Researcher: The nanobody covers a patch of strands, with neighbouring helices and loops, on a type II toxin-antitoxin HigB family toxin from Planctomycetota.

Target sequence: MVVIALKRLRDFWESHPDAETSLRVWYAATEAADWSNFSDVRATFGNASIVGSCVVFNSGGNKYRLVTRIRYQTRTVFVLRVMTHAEYDDQEKWQADCGCHKPAPPKGPRPVKKSPKKKGS

Starting nanobody: EVQLQASGGGLVQPGGSLRLSCAASGIIFNIRMMSWYRQAPGKQREVVATITSSDLTAYQDSVEGRFTISRDMAKNTVYLQMNSLKPEDTAVYFCNAEVLRRGIEDYWGQGTQVTVSS

Backbone model:
């Protein structure tokens, strides 16, 4: 797979040095992989999960989350966010920031933060 | 349906610049990500740059620092500013829109040729 971007991983481990080894291992394994579907992803990383349009990986045991967008047709893995467990607990925020939510058409423009009552699908 | 119209390709000398445009129309509110891909003769199509609906950007390593992806939400248009162009940047450039509705849907623009030659 082509991974974009290594820079986002590097920027994260510069502020979280204990993440570097596991993120480098993830990067190398993903770059070497040829995934056609999510089953192939799970064969490489057994704890990978789908959240809406995103694929989430655990890194450093359970310390860190790697949020990605995988394009199987173009063999591309987009690194959207790397975050701590604490940041991952705010699921609405990171899912919205990364565009992982199943979209629902809003009734009208939303000039402020969304409420939890957004319609799905 | 999303329709994509790509433009701005051409012939330039090494070190030159081009700006590609990709205008989106139709049912565009569900676009999650727009990307530029390129395909050189005899090579596979590869990602160049991407921008999300939250303005997260990412670049292929070979173009980092030379190319800039941006968008104009009022015009529903994505741009690729290409600076310091090299002969290896010669390719057909494609814009792509990823739409999340019931599943993942991809829409592709027509290719625009970029040729970098002295």

Modeller: Every structure and outcome here is computed rather than measured. Numbering is sequential along each chain, and all edits are to the binder.

Researcher: The starting design is the current lead. Does leucine in place of Met33, in CDR1, leave affinity intact?

Modeller: No, predicted affinity drops sharply, so the edit is discarded. Methionine lies against the target's Arg69 and Phe78, while the leucine variant has no reliable placement. A shorter, branched chain may fit poorly here.

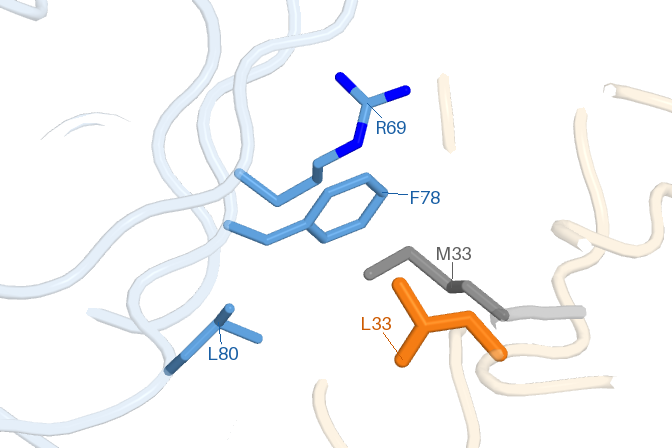
Leucine in place of Met33 by the target's Arg69, Phe78 and Leu80, with the old side chain gray, the new one orange and target residues blue. Each close-up shows one of several predicted models, with close polar atoms joined by dashes; the discussion ignores those that don't recur across predictions.

Researcher: Is isoleucine in place of Leu56, in CDR2, a gain, a loss or neutral?

Modeller: A predicted gain, and it becomes the current lead. Leucine only grazes the target's Leu80 and Asp97, whereas isoleucine nestles against Phe78, Leu80 and Cys98. Branching nearer the backbone seems to suit this hydrophobic patch.

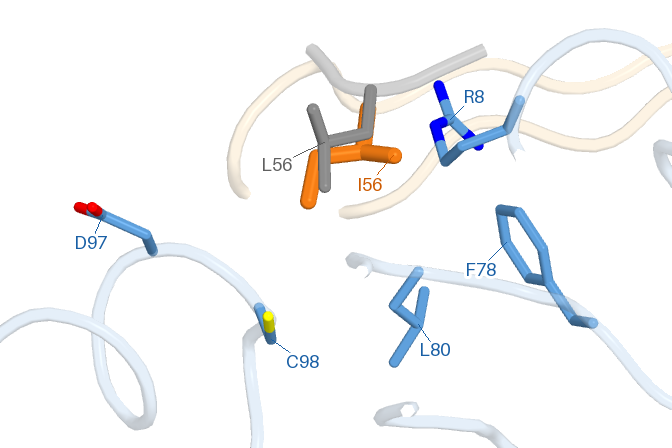
Isoleucine in place of Leu56, near the target's Phe78, Leu80 and Cys98.

Researcher: Does asparagine in place of Arg32, with leucine in place of Ala58, bind worse than the current lead?

Modeller: No, it is predicted to bind better, and both edits stay. The binder shifts, and Asn32 loses arginine's hydrogen bond to the target's Gly99 backbone. In CDR2, Leu58 keeps alanine's contacts with the target's Ile4 and Phe78 and adds Arg8 and Val79. Fuller packing could explain the gain, but this round cannot separate the edits.

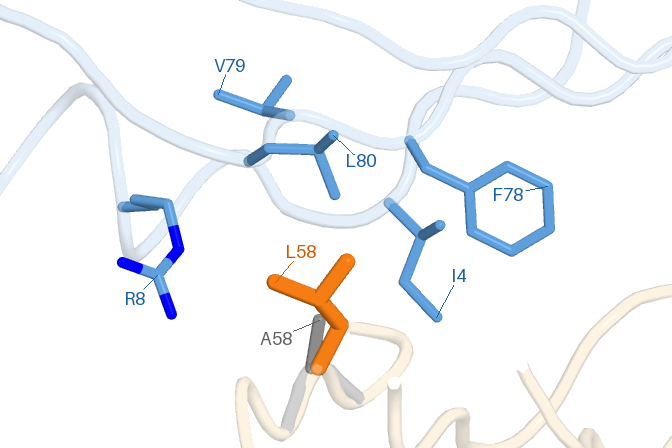
Leucine in place of Ala58 by the target's Ile4, Arg8, Phe78 and Val79, with the old binder laid onto the new pose.

Researcher: Does affinity survive phenylalanine in place of Met33 plus threonine in place of Ser53?

Modeller: No, predicted affinity drops, and neither is kept. Phe33 retains the target's Arg69 and reaches Leu80, but loses Arg71 and Phe78, which may be the cost. Binder position 53, in CDR2, has no lasting contact either way.

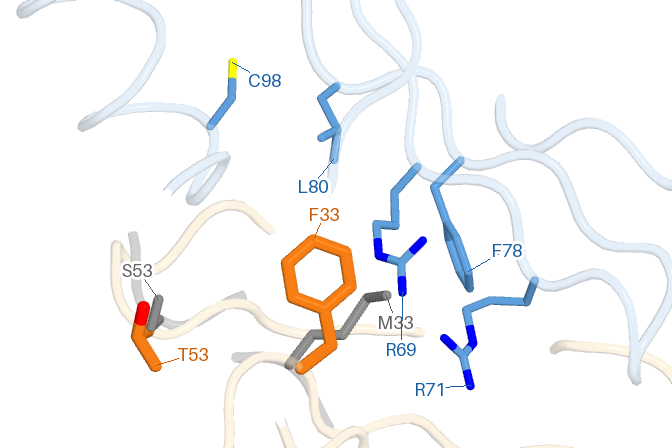
Phenylalanine in place of Met33 and threonine in place of Ser53, with the target's Arg69, Arg71, Phe78 and Leu80.

Researcher: How would you label threonine in place of Ser53 alone?

Modeller: Neutral in the predictions, so serine stays. Neither side chain engages the target steadily. That suggests the previous loss came from phenylalanine or from the pairing.

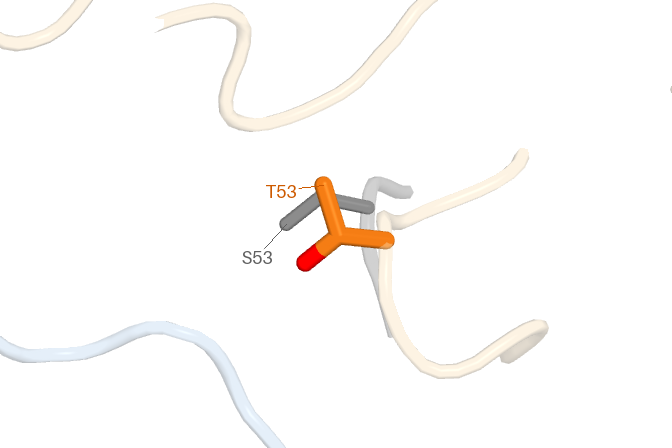
Threonine in place of Ser53, with no target residue close enough to draw.

Researcher: Is serine in place of Glu98, in CDR3, worse than the current lead?

Modeller: No, predicted binding is better, and serine is carried forward. Glutamate forms salt bridges with the target's Arg69 and Arg71, while serine merely brushes Arg71. But the binder shifts: its Asn32 now hydrogen-bonds to the target's Arg69 and Gly99 backbone, and its Leu100 meets the target's Lys102. The smaller residue may permit a fit worth more than those bridges.

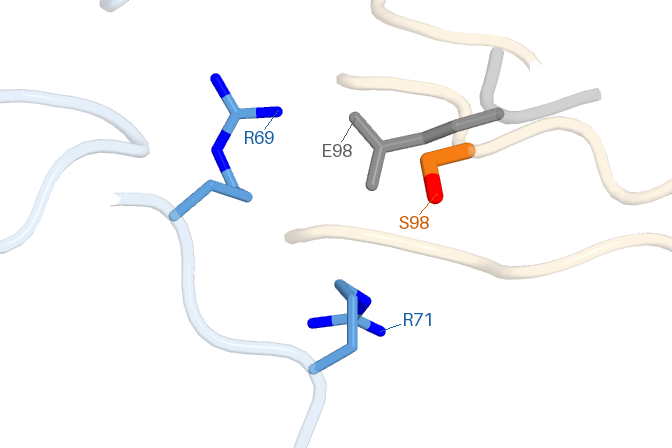
Serine in place of Glu98, beside the target's Arg69 and Arg71.

Researcher: Does lysine in place of Tyr59, in CDR2, preserve affinity?

Modeller: No, predicted affinity falls, so tyrosine stays. It lightly touches the target's Ile4 and Ala5, while lysine finds no steady partner and the binder sits differently. Such faint contacts hardly explain the loss.

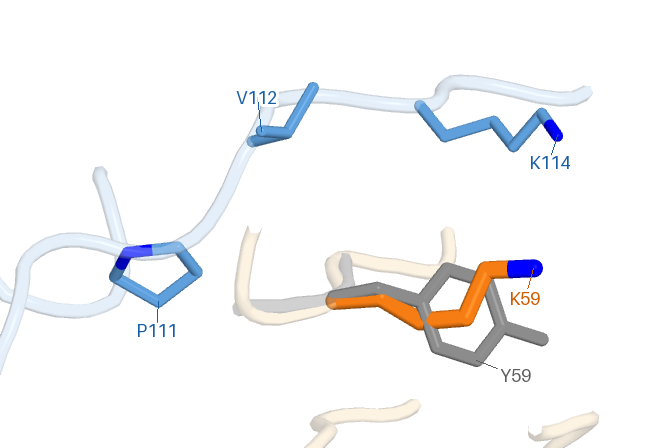
Lysine in place of Tyr59 with the target's Pro111, Val112 and Lys114, the old binder laid onto the new pose.

Researcher: Gain, loss or neutral for tyrosine in place of both Thr50 and Ile104?

Modeller: A large predicted loss, so both are dropped. Each keeps its old packing and adds a hydrogen bond to the target's Arg69. Tyr50 also reaches the target's Leu80, and Tyr104 bonds to its Ser53. However, the binder's Met33, Val47 and Leu100 lose the target's Phe78, Thr76 and His101 respectively. The rings may crowd their neighbours, though neither can be blamed alone.

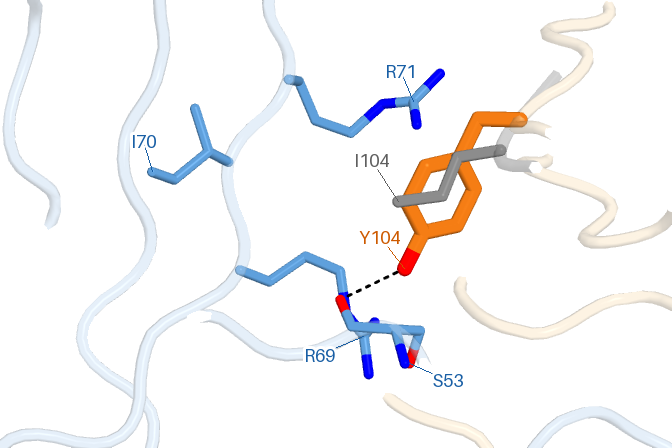
Tyrosine in place of Ile104, by the target's Ser53, Arg69 and Arg71.

Researcher: Is asparagine in place of Asp106, in CDR3, worse than the current lead?

Modeller: Yes, far worse in the predictions, so aspartate stays. It forms a salt bridge with the target's Arg71, and the asparagine variant cannot be placed with confidence. The two are similar in size, so the charge probably matters.

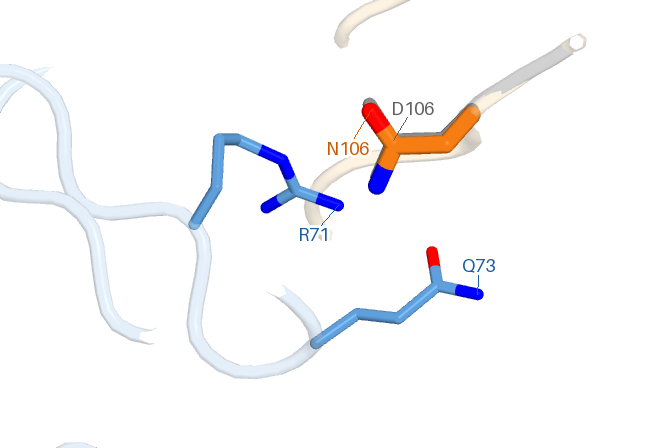
Asparagine in place of Asp106 near the target's Arg71 and Gln73, with the variant laid onto the earlier pose.

Researcher: Is affinity intact with arginine in place of Asn32 and phenylalanine in place of Met33?

Modeller: No, predicted affinity falls steeply, and the pair is rejected. Phe33 keeps the target's Arg69 and Phe78 and adds Leu80. Arg32 loses both of asparagine's hydrogen bonds and brings positive charge near the target's Arg69, making it the likelier cause.

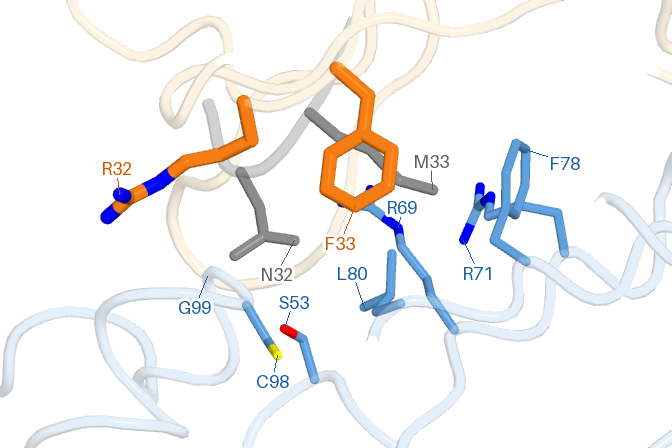
Arginine in place of Asn32 and phenylalanine in place of Met33, with the target's Arg69, Phe78, Leu80 and Gly99.

Researcher: What label does lysine in place of Arg101, in CDR3, get?

Modeller: Neutral for predicted binding, so arginine remains. Both are positively charged and only skim the target's Lys102, so little changes.

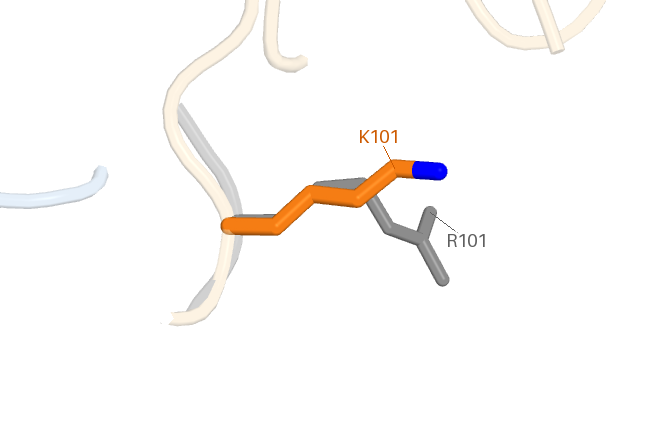
Lysine in place of Arg101, the old binder laid onto the new pose, with no target residue close enough to draw.

Researcher: Is arginine in place of Ile56, with histidine in place of Tyr59, worse than the current lead?

Modeller: Yes, it is predicted to be worse, and neither is kept. The binder adopts another pose, where Arg56 leaves the target's Leu80 and Cys98 for Val2 and a salt bridge with Glu31. His59 loses tyrosine's light contacts. Charge probably suits the hydrophobic patch poorly, but either edit could be responsible.

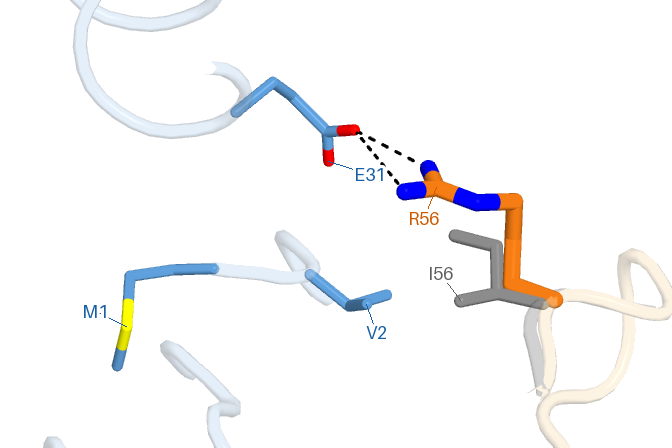
Arginine in place of Ile56 by the target's Val2 and Glu31, with the old binder laid onto the new pose.

Researcher: Does affinity hold with valine in place of Phe29 and tryptophan in place of Ser35, both in CDR1?

Modeller: No, predicted affinity drops sharply, and both are discarded. Phe29 rests on the target's Pro106 and Ser35 grazes its Phe78, while the variant has no dependable pose. Lost ring packing, crowding by tryptophan, or both could account for it.

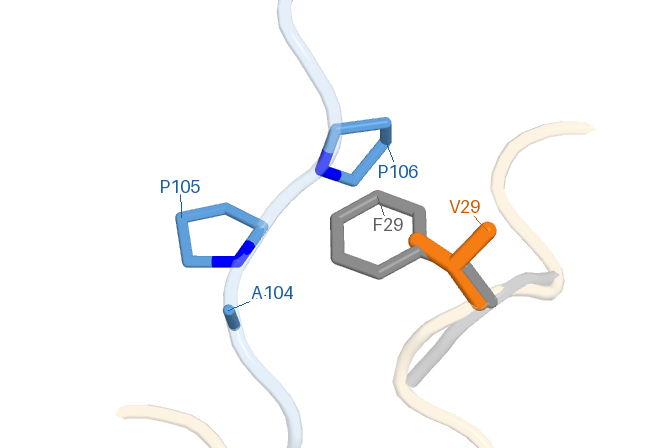
Valine in place of Phe29 near the target's Ala104, Pro105 and Pro106, with the variant laid onto the earlier pose.

Researcher: Gain, loss or neutral for phenylalanine in place of Met33 alone?

Modeller: Predicted neutral, so methionine stays. The ring keeps the target's Arg69 and Phe78 and adds Leu80. This points to Arg32, alone or in combination, as the problem in their shared round. When paired with Thr53 on an earlier lead, the ring missed the target's Phe78, so its fit may depend on context.

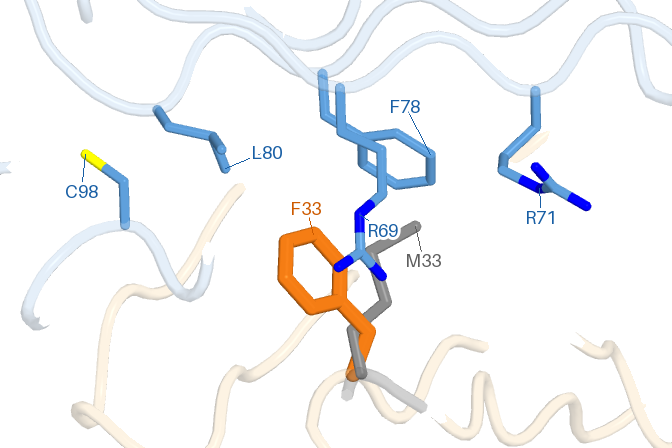
Phenylalanine in place of Met33, by the target's Arg69, Phe78 and Leu80.

Researcher: Is arginine in place of Leu100, in CDR3, worse than the current lead?

Modeller: Yes, predicted binding is worse, so leucine stays. Both contact the target's Ser53 and Lys102, but arginine trades His101 for Gly52. That lost packing, and a positive charge beside lysine, may explain it.

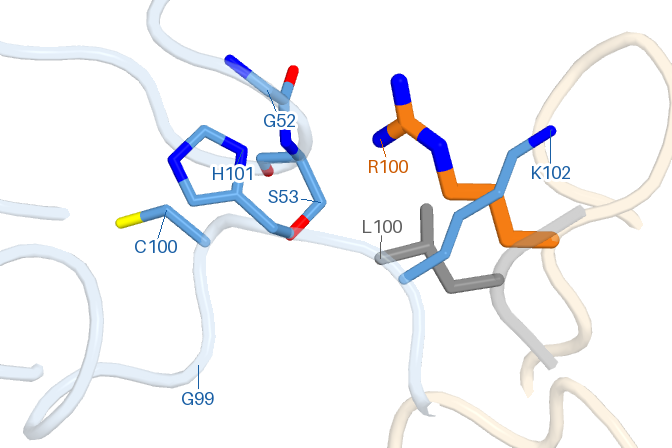
Arginine in place of Leu100, by the target's Gly52, Ser53, His101 and Lys102.

Researcher: Does alanine in place of Met33 leave affinity intact?

Modeller: No, predicted affinity is far lower, and methionine remains. The binder sits differently, with alanine just brushing the target's Ile4 instead of covering Arg69 and Phe78. A methyl group seems too short to fill that space.

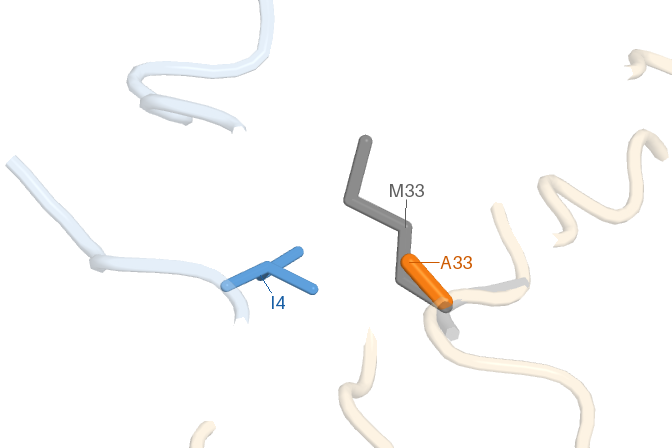
Alanine in place of Met33 near the target's Ile4, with the old binder laid onto the new pose.

Researcher: How would you label alanine in place of Leu58?

Modeller: A predicted loss, so leucine stays. Alanine keeps the target's Ile4 but loses Arg8, Phe78 and Val79. This reversal supports leucine contributing to the earlier paired gain, probably by filling the surface better.

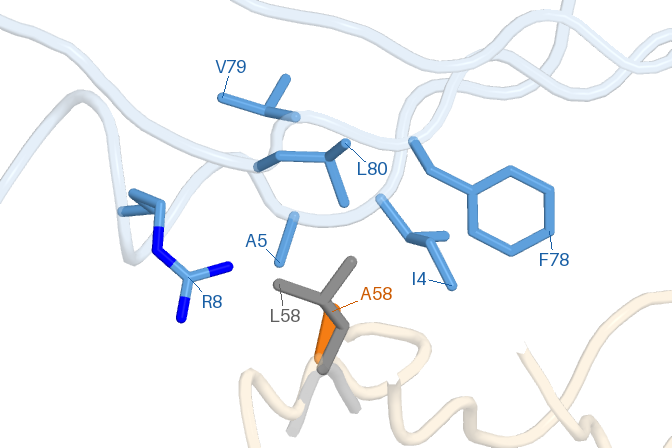
Alanine in place of Leu58, by the target's Ile4, Arg8, Phe78 and Val79.

Researcher: Which design is best overall?

Modeller: The one carrying Asn32, Ile56, Leu58 and Ser98. It is predicted to bind far better than the start, with a confidently modelled interface.

Final sequence: EVQLQASGGGLVQPGGSLRLSCAASGIIFNINMMSWYRQAPGKQREVVATITSSDITLYQDSVEGRFTISRDMAKNTVYLQMNSLKPEDTAVYFCNASVLRRGIEDYWGQGTQVTVSS

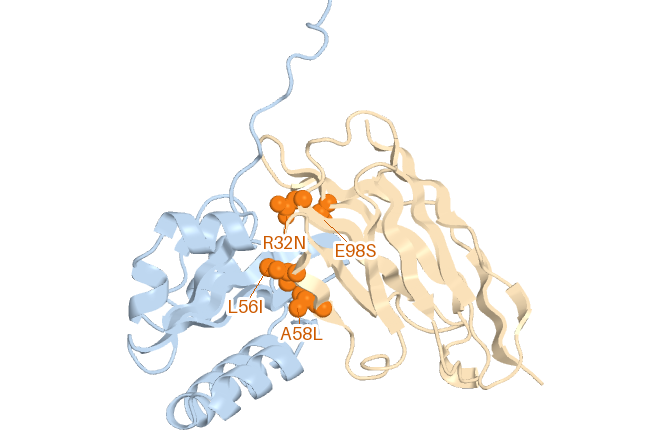
The final complex, target pale blue and binder pale orange, with side chains that differ from the start as orange spheres.

Researcher: What does this target want from a binder?

Modeller: The predictions favor close hydrophobic packing around the target's Ile4, Phe78 and Leu80, using binder Ile56, Leu58 and methionine at 33, where phenylalanine can also serve. By the target's Arg69 and Arg71, they favor the binder's Asn32 for hydrogen bonds, a negative charge at 106 and a small serine at 98. Binder Leu100 suits the loop around the target's His101, and Tyr59 is worth keeping. Framework residues Tyr37, Val47, Glu64 and Trp108 also make contact, but no round tests them.

The predictions disfavor leucine or alanine at binder position 33, alanine at 58, lysine at 59, asparagine at 106 and arginine at 100. Arginine at 32 or 56, valine at 29 and large rings at 35, 50 or 104 are also suspect, though the evidence comes only from paired edits. Extra hydrogen bonds and salt bridges appear to help only when the surrounding fit holds.